The target is a SnoaL-like domain-containing protein.

Target sequence: MQALEKTLAQRTAFADTWIGAWNSRDLDRVLALYAEDSEMVSDKIIKLGFDPNGRLRGKDNLRAYWGRALPLRPKLHFTLINAFVSPDSLVVFYRDELGHEICEYLRLNADGKIVQGSANHLHG

Starting binder sequence: MTKKEELIKLIKEVAEIVEDDDDKKALLAWAKEIEKIKNEEFFENLIKGAIEELKEVIEDDERRKAQ

Structure prediction before any mutation:
Amino acid sequence: MQALEKTLAQRTAFADTWIGAWNSRDLDRVLALYAEDSEMVSDKIIKLGFDPNGRLRGKDNLRAYWGRALPLRPKLHFTLINAFVSPDSLVVFYRDELGHEICEYLRLNADGKIVQGSANHLHG
Amino acid sequence: MTKKEELIKLIKEVAEIVEDDDDKKALLAWAKEIEKIKNEEFFENLIKGAIEELKEVIEDDERRKAQ
Repeated sequence: MQALEKTLAQRTAFADTWIGAWNSRDLDRVLALYAEDSEMVSDKIIKLGFDPNGRLRGKDNLRAYWGRALPLRPKLHFTLINAFVSPDSLVVFYRDELGHEICEYLRLNADGKIVQGSANHLHG
Repeated sequence: MTKKEELIKLIKEVAEIVEDDDDKKALLAWAKEIEKIKNEEFFENLIKGAIEELKEVIEDDERRKAQ
């Protein structure tokens, strides 16, 4: 019980850390939150031509992808709306600088590093 | 020349021919992040597509200026 409560509080706090890293626009800070073999799924991976299935694995591939994507958004700013948590994952619900609302799913390993992520947008 | 070095060279070449200053800055920022990549083995599939796209930009520019 006490260990579970502490874990859920850590997941809740992780949302603020993740938002803060992105708002710093420092890709080293962002990538420090990710495991070396982490996987990312996003429609933007397809749109920028990085993978036809929108899936990238590995921190170096994520650096190449976000190093391309981040400079295209010089006014990037995420506002945290809420965080939904489980023992090993969270959903960061946030609003971007264009007013779009996103649900970012993040699954963590035992060391608290992201091993899987996906950016989930409204479609329609 | 490694694939990483080839990608960086092509990014910088495209940055020289794009007219929009914001696009030029975005490309140069990308090249700086690519320079930080250590494990070039994971780079193969990602670089192939990016290299092909950048070469097309350069070739299209050469054709346009030749007209």

All structures and binding effects described here were predicted by computation, and none was measured.

## Mutant 1: I37L/L46K

The binder substitutions I37L/L46K were predicted to destabilize the complex greatly relative to the starting design, the first baseline. Both sites lay in loops: I37 had rested against target D60, R63 and A64, and L46 against target F50, L56 and N61. The mutant could not be placed reliably. A charged lysine may have suited that largely nonpolar patch poorly, but the altered branching at 37 could also have mattered.

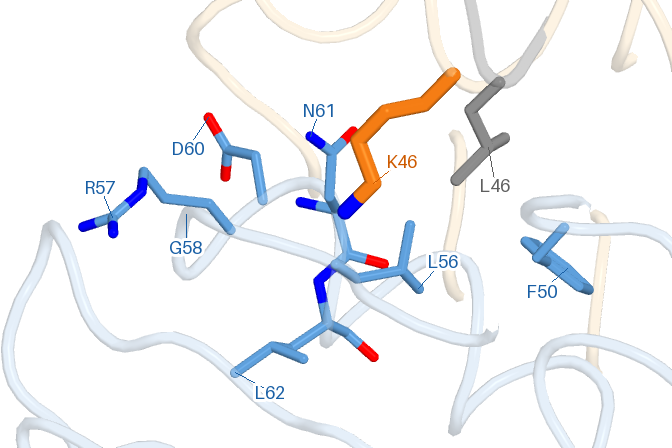
L46K overlaid on the baseline pose near target F50, L56 and N61, with the old side chain gray, the new one orange and target residues blue. These views use one predicted model apiece and draw its polar contacts as dashes; the text counts only contacts that most of the models share.

## Mutant 2: A26Q/F43M

A large destabilization was predicted for A26Q/F43M. In the binder's second helix, A26 had sat against target P71, while F43 in the third only grazed target N61 and A64. No dependable binding mode emerged. Glutamine may have been too long for alanine's place, although its effect was inseparable from that of F43M.

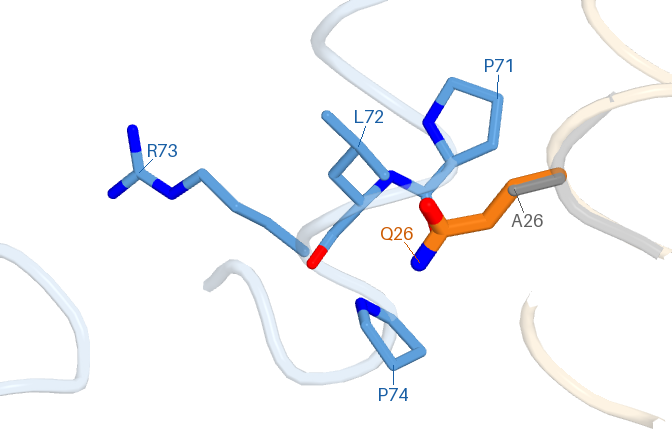
A26Q overlaid on the baseline pose, beside target P71 and L72.

## Mutant 3: A26W/K36Y

A26W/K36Y was predicted to destabilize the complex severely, and the binder's position became uncertain. Tryptophan brought a bulky ring system to the site facing target P71. Tyrosine removed the charge with which binder K36, also in the second helix, had formed a salt bridge to target D28. Crowding, the lost charge or both could have been responsible.

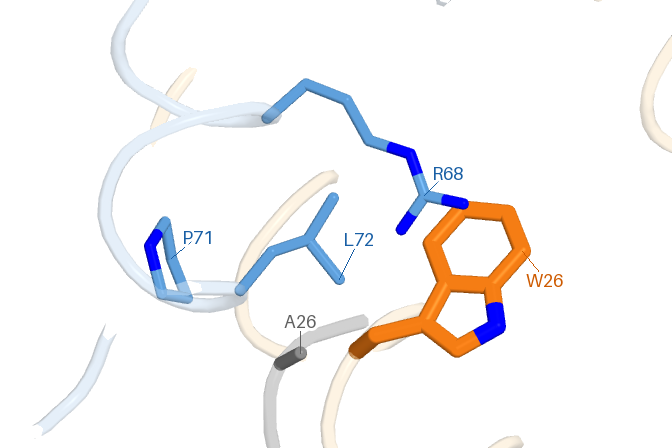
A26W superimposed on the baseline pose, near target R68, P71 and L72.

## Mutant 4: I34H/I37T

With I34H/I37T, the modelled complex was far less stable. Both binder isoleucines had touched target A64, and I37 also reached target D60 and R63. The mutant had no trustworthy placement, but its more polar side chains plausibly made a poorer cover for the alanine's methyl group.

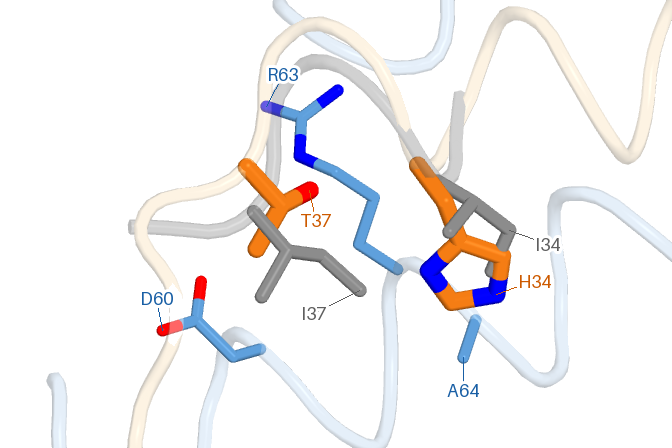
I34H and I37T laid onto the baseline pose, with target D60, R63 and A64.

## Mutant 5: W30Y

The single substitution W30Y was predicted to destabilize the complex sharply. From the second helix, binder W30 had contacted target F50, G67 and R68 and donated a hydrogen bond to the backbone of target A64. Tyrosine left the binding mode unresolved. Though aromatic and able to donate a hydrogen bond, it has a smaller ring and a differently placed donor, so it probably could not do both jobs.

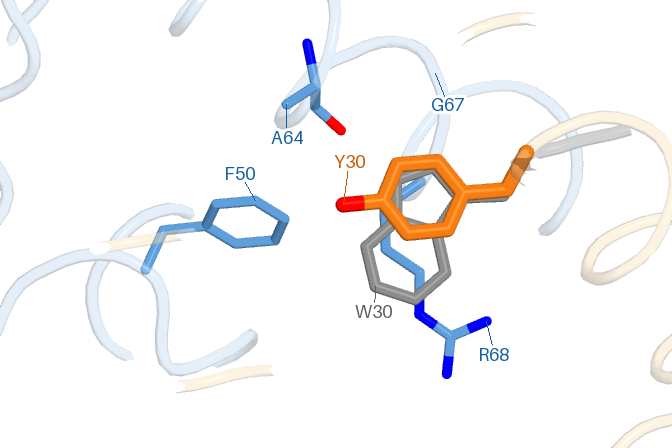
W30Y overlaid on the baseline pose, among target F50, A64, G67 and R68.

## Mutant 6: L46F

On its own, L46F was predicted to be strongly destabilizing. The binder's leucine had lain against target F50, L56 and N61, whereas the mutant could not be positioned with confidence. Phenylalanine kept the site hydrophobic, so perhaps the loop, in this sequence, could not accommodate a rigid ring.

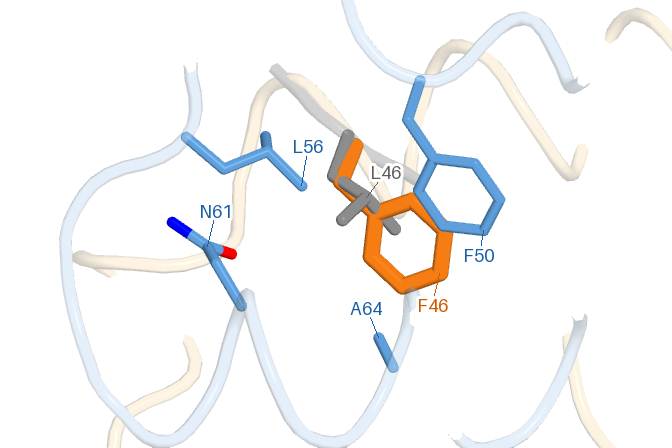
L46F superimposed on the baseline pose, near target F50, L56 and N61.

## Mutant 7: L46F/G49K

L46F/G49K was predicted to stabilize the complex, and it became the baseline. Of leucine's former target partners, F46 kept only F50. Binder position 49, in the fourth helix, made no persistent target contact as either glycine or lysine.

Comparison with mutant 6 showed that G49K made the difference when F46 was present, yet the contacts did not explain why. Glycine is flexible and a poor helix former, so lysine may have steadied the nearby backbone.

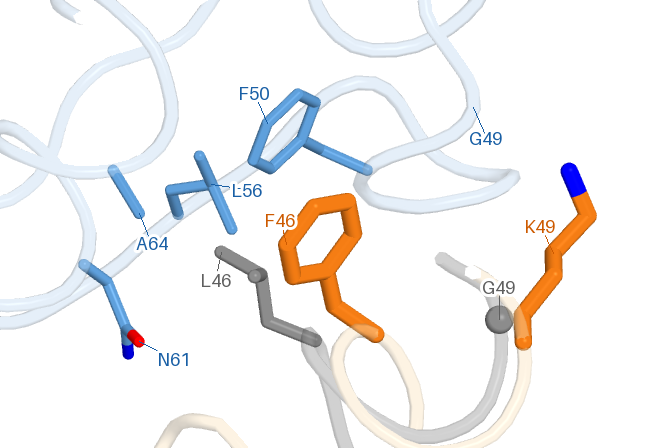
Binder substitutions L46F and G49K, with target G49, F50, L56 and N61.

## Mutant 8: F46D/K49Y

Against the new baseline, F46D/K49Y brought a large predicted loss of stability. Binder F46 had met target F50, while K49 had no lasting partner, and the mutant gave no reliable arrangement. Burying aspartate beside a nonpolar ring would mean stripping water from a charge, a likely penalty, although K49Y may have contributed.

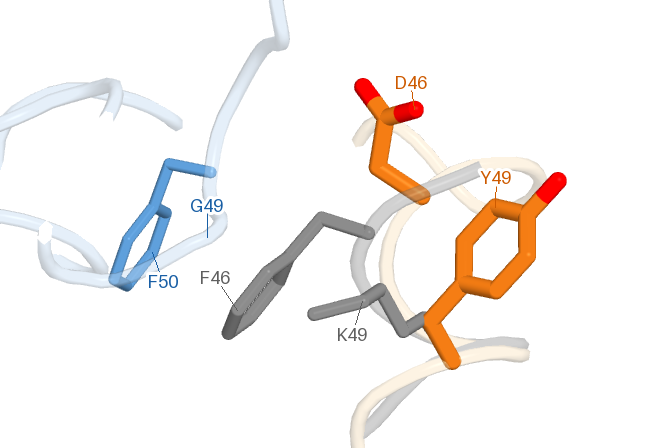
F46D and K49Y laid onto the baseline pose, beside target G49 and F50.

## Mutant 9: K36N/F42E

K36N/F42E was predicted to leave the complex much less stable, with no well-defined binding mode. Binder K36 had paired with target D28 and leaned on target R63 despite their shared positive charge. Short, neutral asparagine could not preserve that salt bridge. Binder F42 had hydrogen-bonded to target N61 through its backbone, which glutamate could also do, but the added charge may have been repelled by target D60.

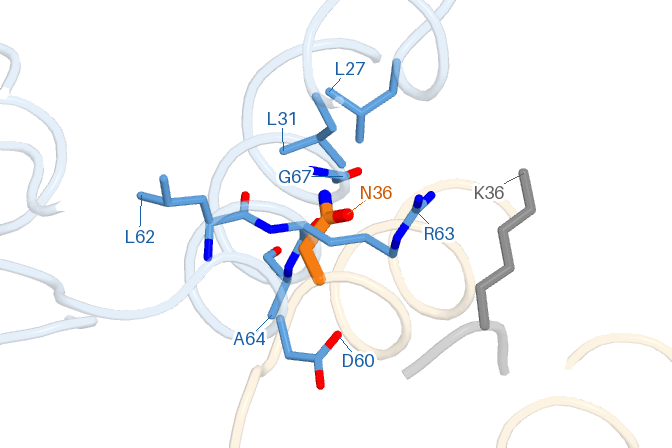
K36N overlaid on the baseline pose, near target L27, D60 and R63.

## Mutant 10: E33A/F42N

For E33A/F42N, the prediction was a severe destabilization. Binder E33, in the second helix, had touched target L27 and G67 and formed a salt bridge with target R63, though it lay near the like-charged target D28. Alanine offered neither its reach nor its charge, and F42N removed a ring near target N61. The mutant's placement was unreliable, and either loss might have been the cause.

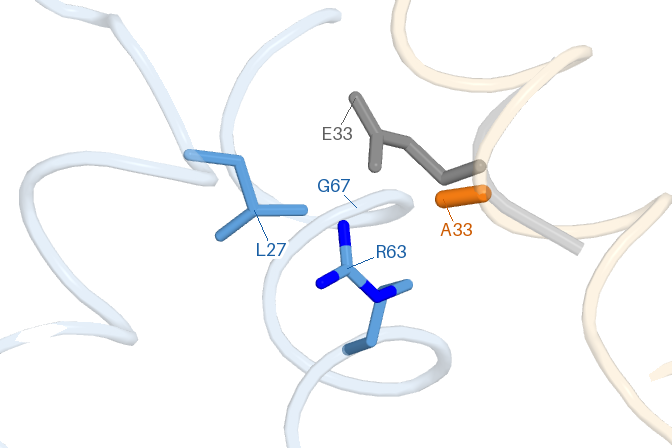
E33A with target L27, R63 and G67.

## Mutant 11: K48P

K48P was predicted to stabilize the complex greatly and was carried forward with L46F/G49K as the baseline. The lysine in this binder loop had made no sustained target contact, whereas proline settled against target F50. Elsewhere, binder W30, F42 and F46 gained contact with target F50, D60 and A64, respectively. Binder I37 lost touch with target A64, and binder N39 lost its backbone hydrogen bond to target D60.

Proline's ring sits well against aromatic side chains and restricts the backbone. It may therefore have supplied a contact while also holding the loop in a useful shape.

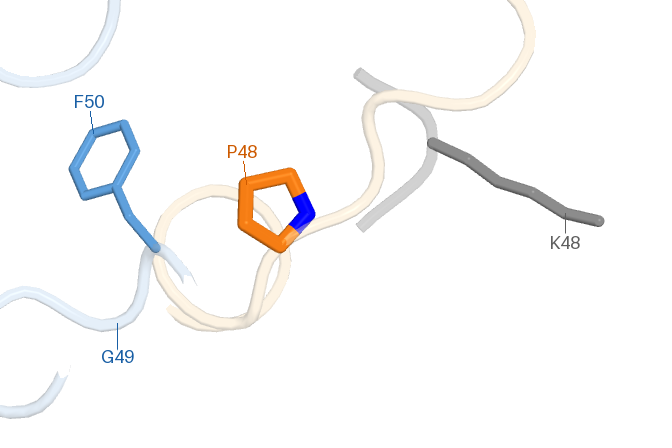
K48P beside target G49 and F50, with the old binder laid onto the new pose.

## Mutant 12: W30F/N39D

Predicted stability fell steeply with W30F/N39D, and no convincing bound arrangement remained. Phenylalanine lacks the ring NH through which binder W30 had bonded to the backbone of target A64. Binder loop residue N39 had only brushed target D60, but aspartate there risked charge repulsion. Given the result for W30Y, losing tryptophan was a plausible cause, though not one isolated here.

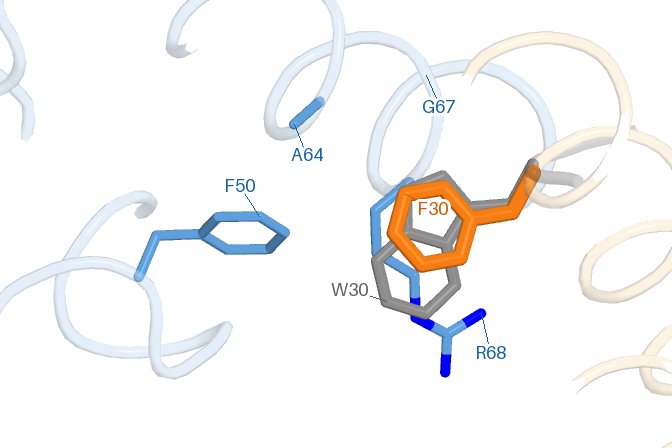
W30F superimposed on the baseline pose, among target F50, A64, G67 and R68.

## Mutant 13: I34L/F42D

I34L/F42D was predicted to destabilize the complex heavily. Leucine preserved the contact with target A64, but D42 only skimmed target N61, where F42 had covered both D60 and N61. Binder N39 recovered its backbone hydrogen bond to target D60. However, binder P48 parted from target F50, and binder K49 and A50 lost their backbone hydrogen bonds to target G49. This suggested that F42 helped position the following segment, although I34L could not be cleared.

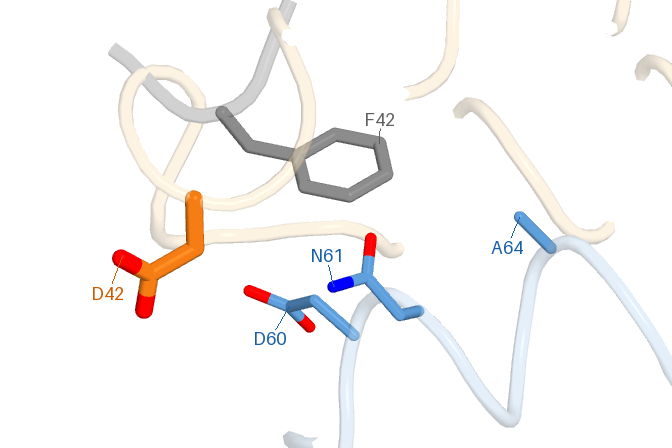
F42D with target D60, N61 and A64.

## Mutant 14: I37R/F42H

The computed complex was far less stable with I37R/F42H. Binder I37 had lain along target D60 and R63, and F42 along target D60 and N61. The new contacts could not be assigned reliably. Arginine might have paired with target D60 but also faced target R63, and both substitutions made hydrophobic positions more polar. Even this polar stretch of the target seemed to favor nonpolar partners.

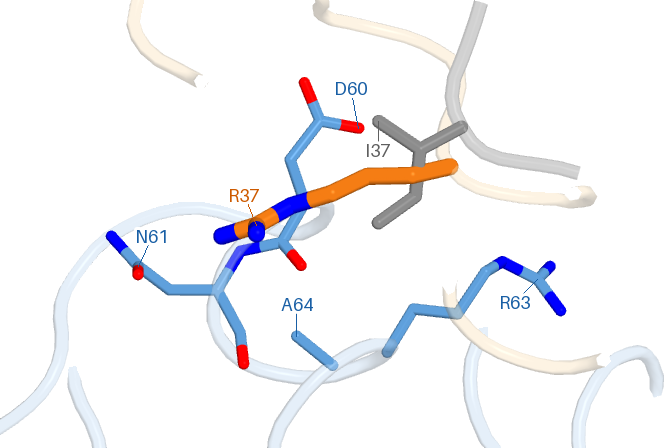
I37R overlaid on the baseline pose, near target D60, N61 and R63.

## Mutant 15: A26L

A26L alone was predicted to destabilize the complex by a wide margin. Leucine retained alanine's contact with target P71 and also reached target L72, so the contacts did not account for the loss. Together with the mutants containing A26Q and A26W, this suggested that a small side chain let the binder's helix sit close without strain.

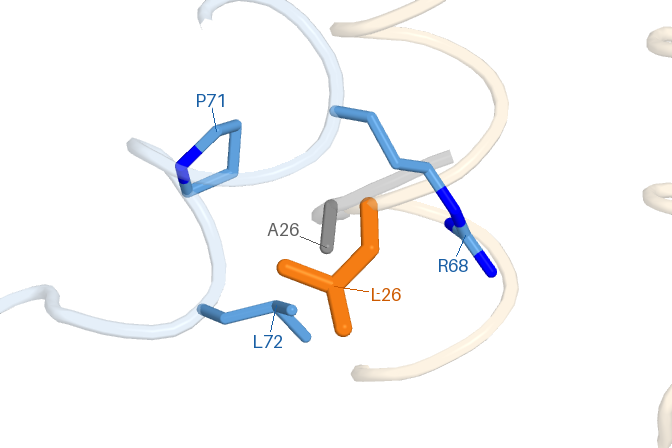
A26L beside target R68, P71 and L72.

## Mutant 16: F46Y

F46Y was predicted to destabilize the complex, clearly but not drastically. Tyrosine stayed against target F50 but lost phenylalanine's contact with target A64. The side chains differ only by a hydroxyl group, which may have needed more room or access to water and so displaced the ring.

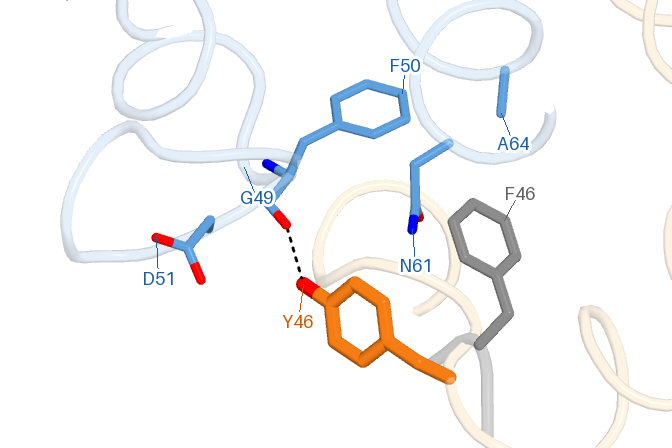
F46Y with target F50, N61 and A64.

## Mutant 17: L27Y/E33Q

A major predicted destabilization followed the binder substitutions L27Y/E33Q, and the pose shifted. In the second helix, binder L27 had scarcely reached target R68, whereas Y27 met target P71. Q33 exchanged the salt bridge to target R63 for hydrogen bonds to target D28 and R63.

Binder D20 and D22 gained salt bridges with target K75, but binder A29 left target P71, and W30 lost both target F50 and its hydrogen bond to target A64. The new interactions apparently did not make up for the old ones, and either substitution could have driven the shift.

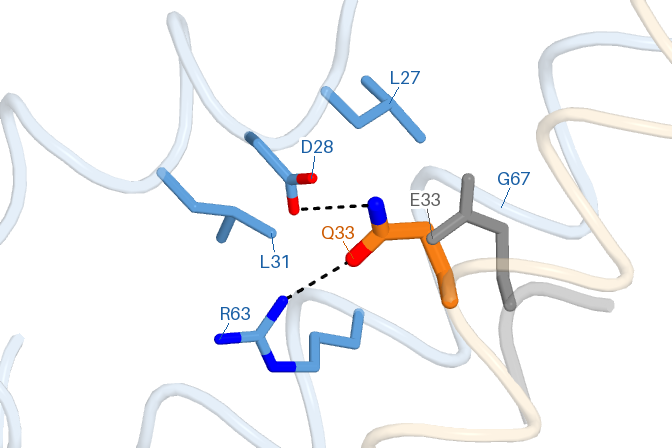
E33Q among target L27, D28, R63 and G67.

## Mutant 18: W30T/N39R

W30T/N39R was predicted to destabilize the complex profoundly, leaving the binder without a reliable placement. Threonine was probably too small to span target F50, G67 and R68 as W30 had, consistent with the other replacements there. Any attraction between binder R39 and target D60, which N39 had only grazed, appeared insufficient to compensate.

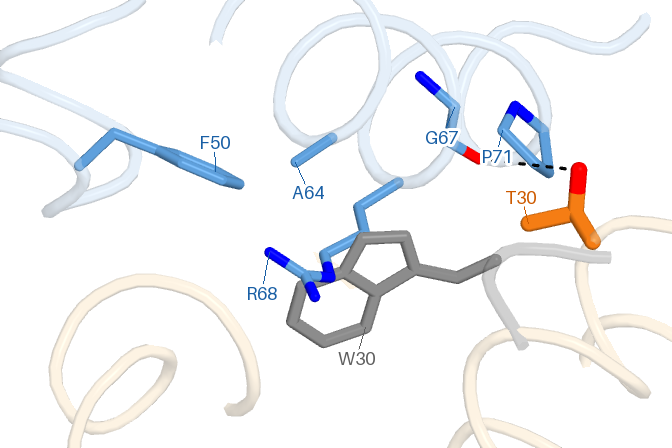
W30T with target F50, A64, G67 and R68.

## The best design and what the target favors

The best design was mutant 11, which carried L46F/K48P/G49K and was predicted to form a far more stable complex than the starting binder.

Final sequence: MTKKEELIKLIKEVAEIVEDDDDKKALLAWAKEIEKIKNEEFFENFIPKAIEELKEVIEDDERRKAQ

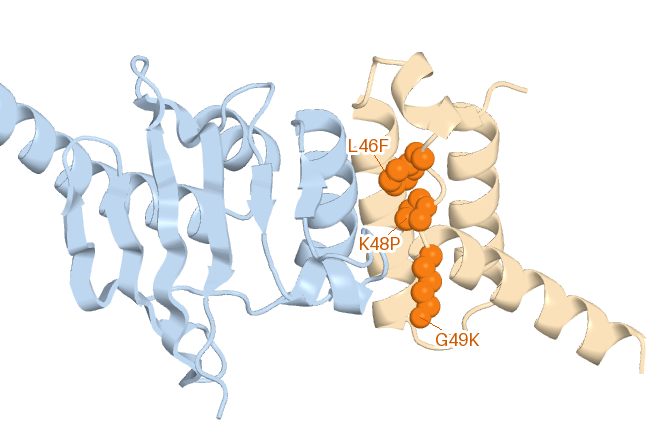
The whole final complex, with the target pale blue, the binder pale orange and side chains that differ from the start as orange spheres.

Along the binder's second helix, the predictions favor tryptophan at 30, lying against target F50, G67 and R68 and bonding to the backbone of target A64. They also favor alanine at 26, which meets target P71 alongside binder A29. Binder E33 and K36 complement the charges of target R63 and D28, while hydrophobic I34, I37 and F42 cover the target helix from D60 to A64. Those charged and hydrophobic positions were changed only in pairs, so their individual importance is less certain.

Around target F50, the predictions favor binder F46 and P48 together with K49, in a segment whose backbone bonds to target G49. F46 was unfavorable while binder position 49 remained glycine. The changes to avoid are bulk at 26, a smaller residue at 30, a hydroxyl on the ring at 46 and, more tentatively, neutralizing the salt bridges or putting polar side chains at the hydrophobic positions.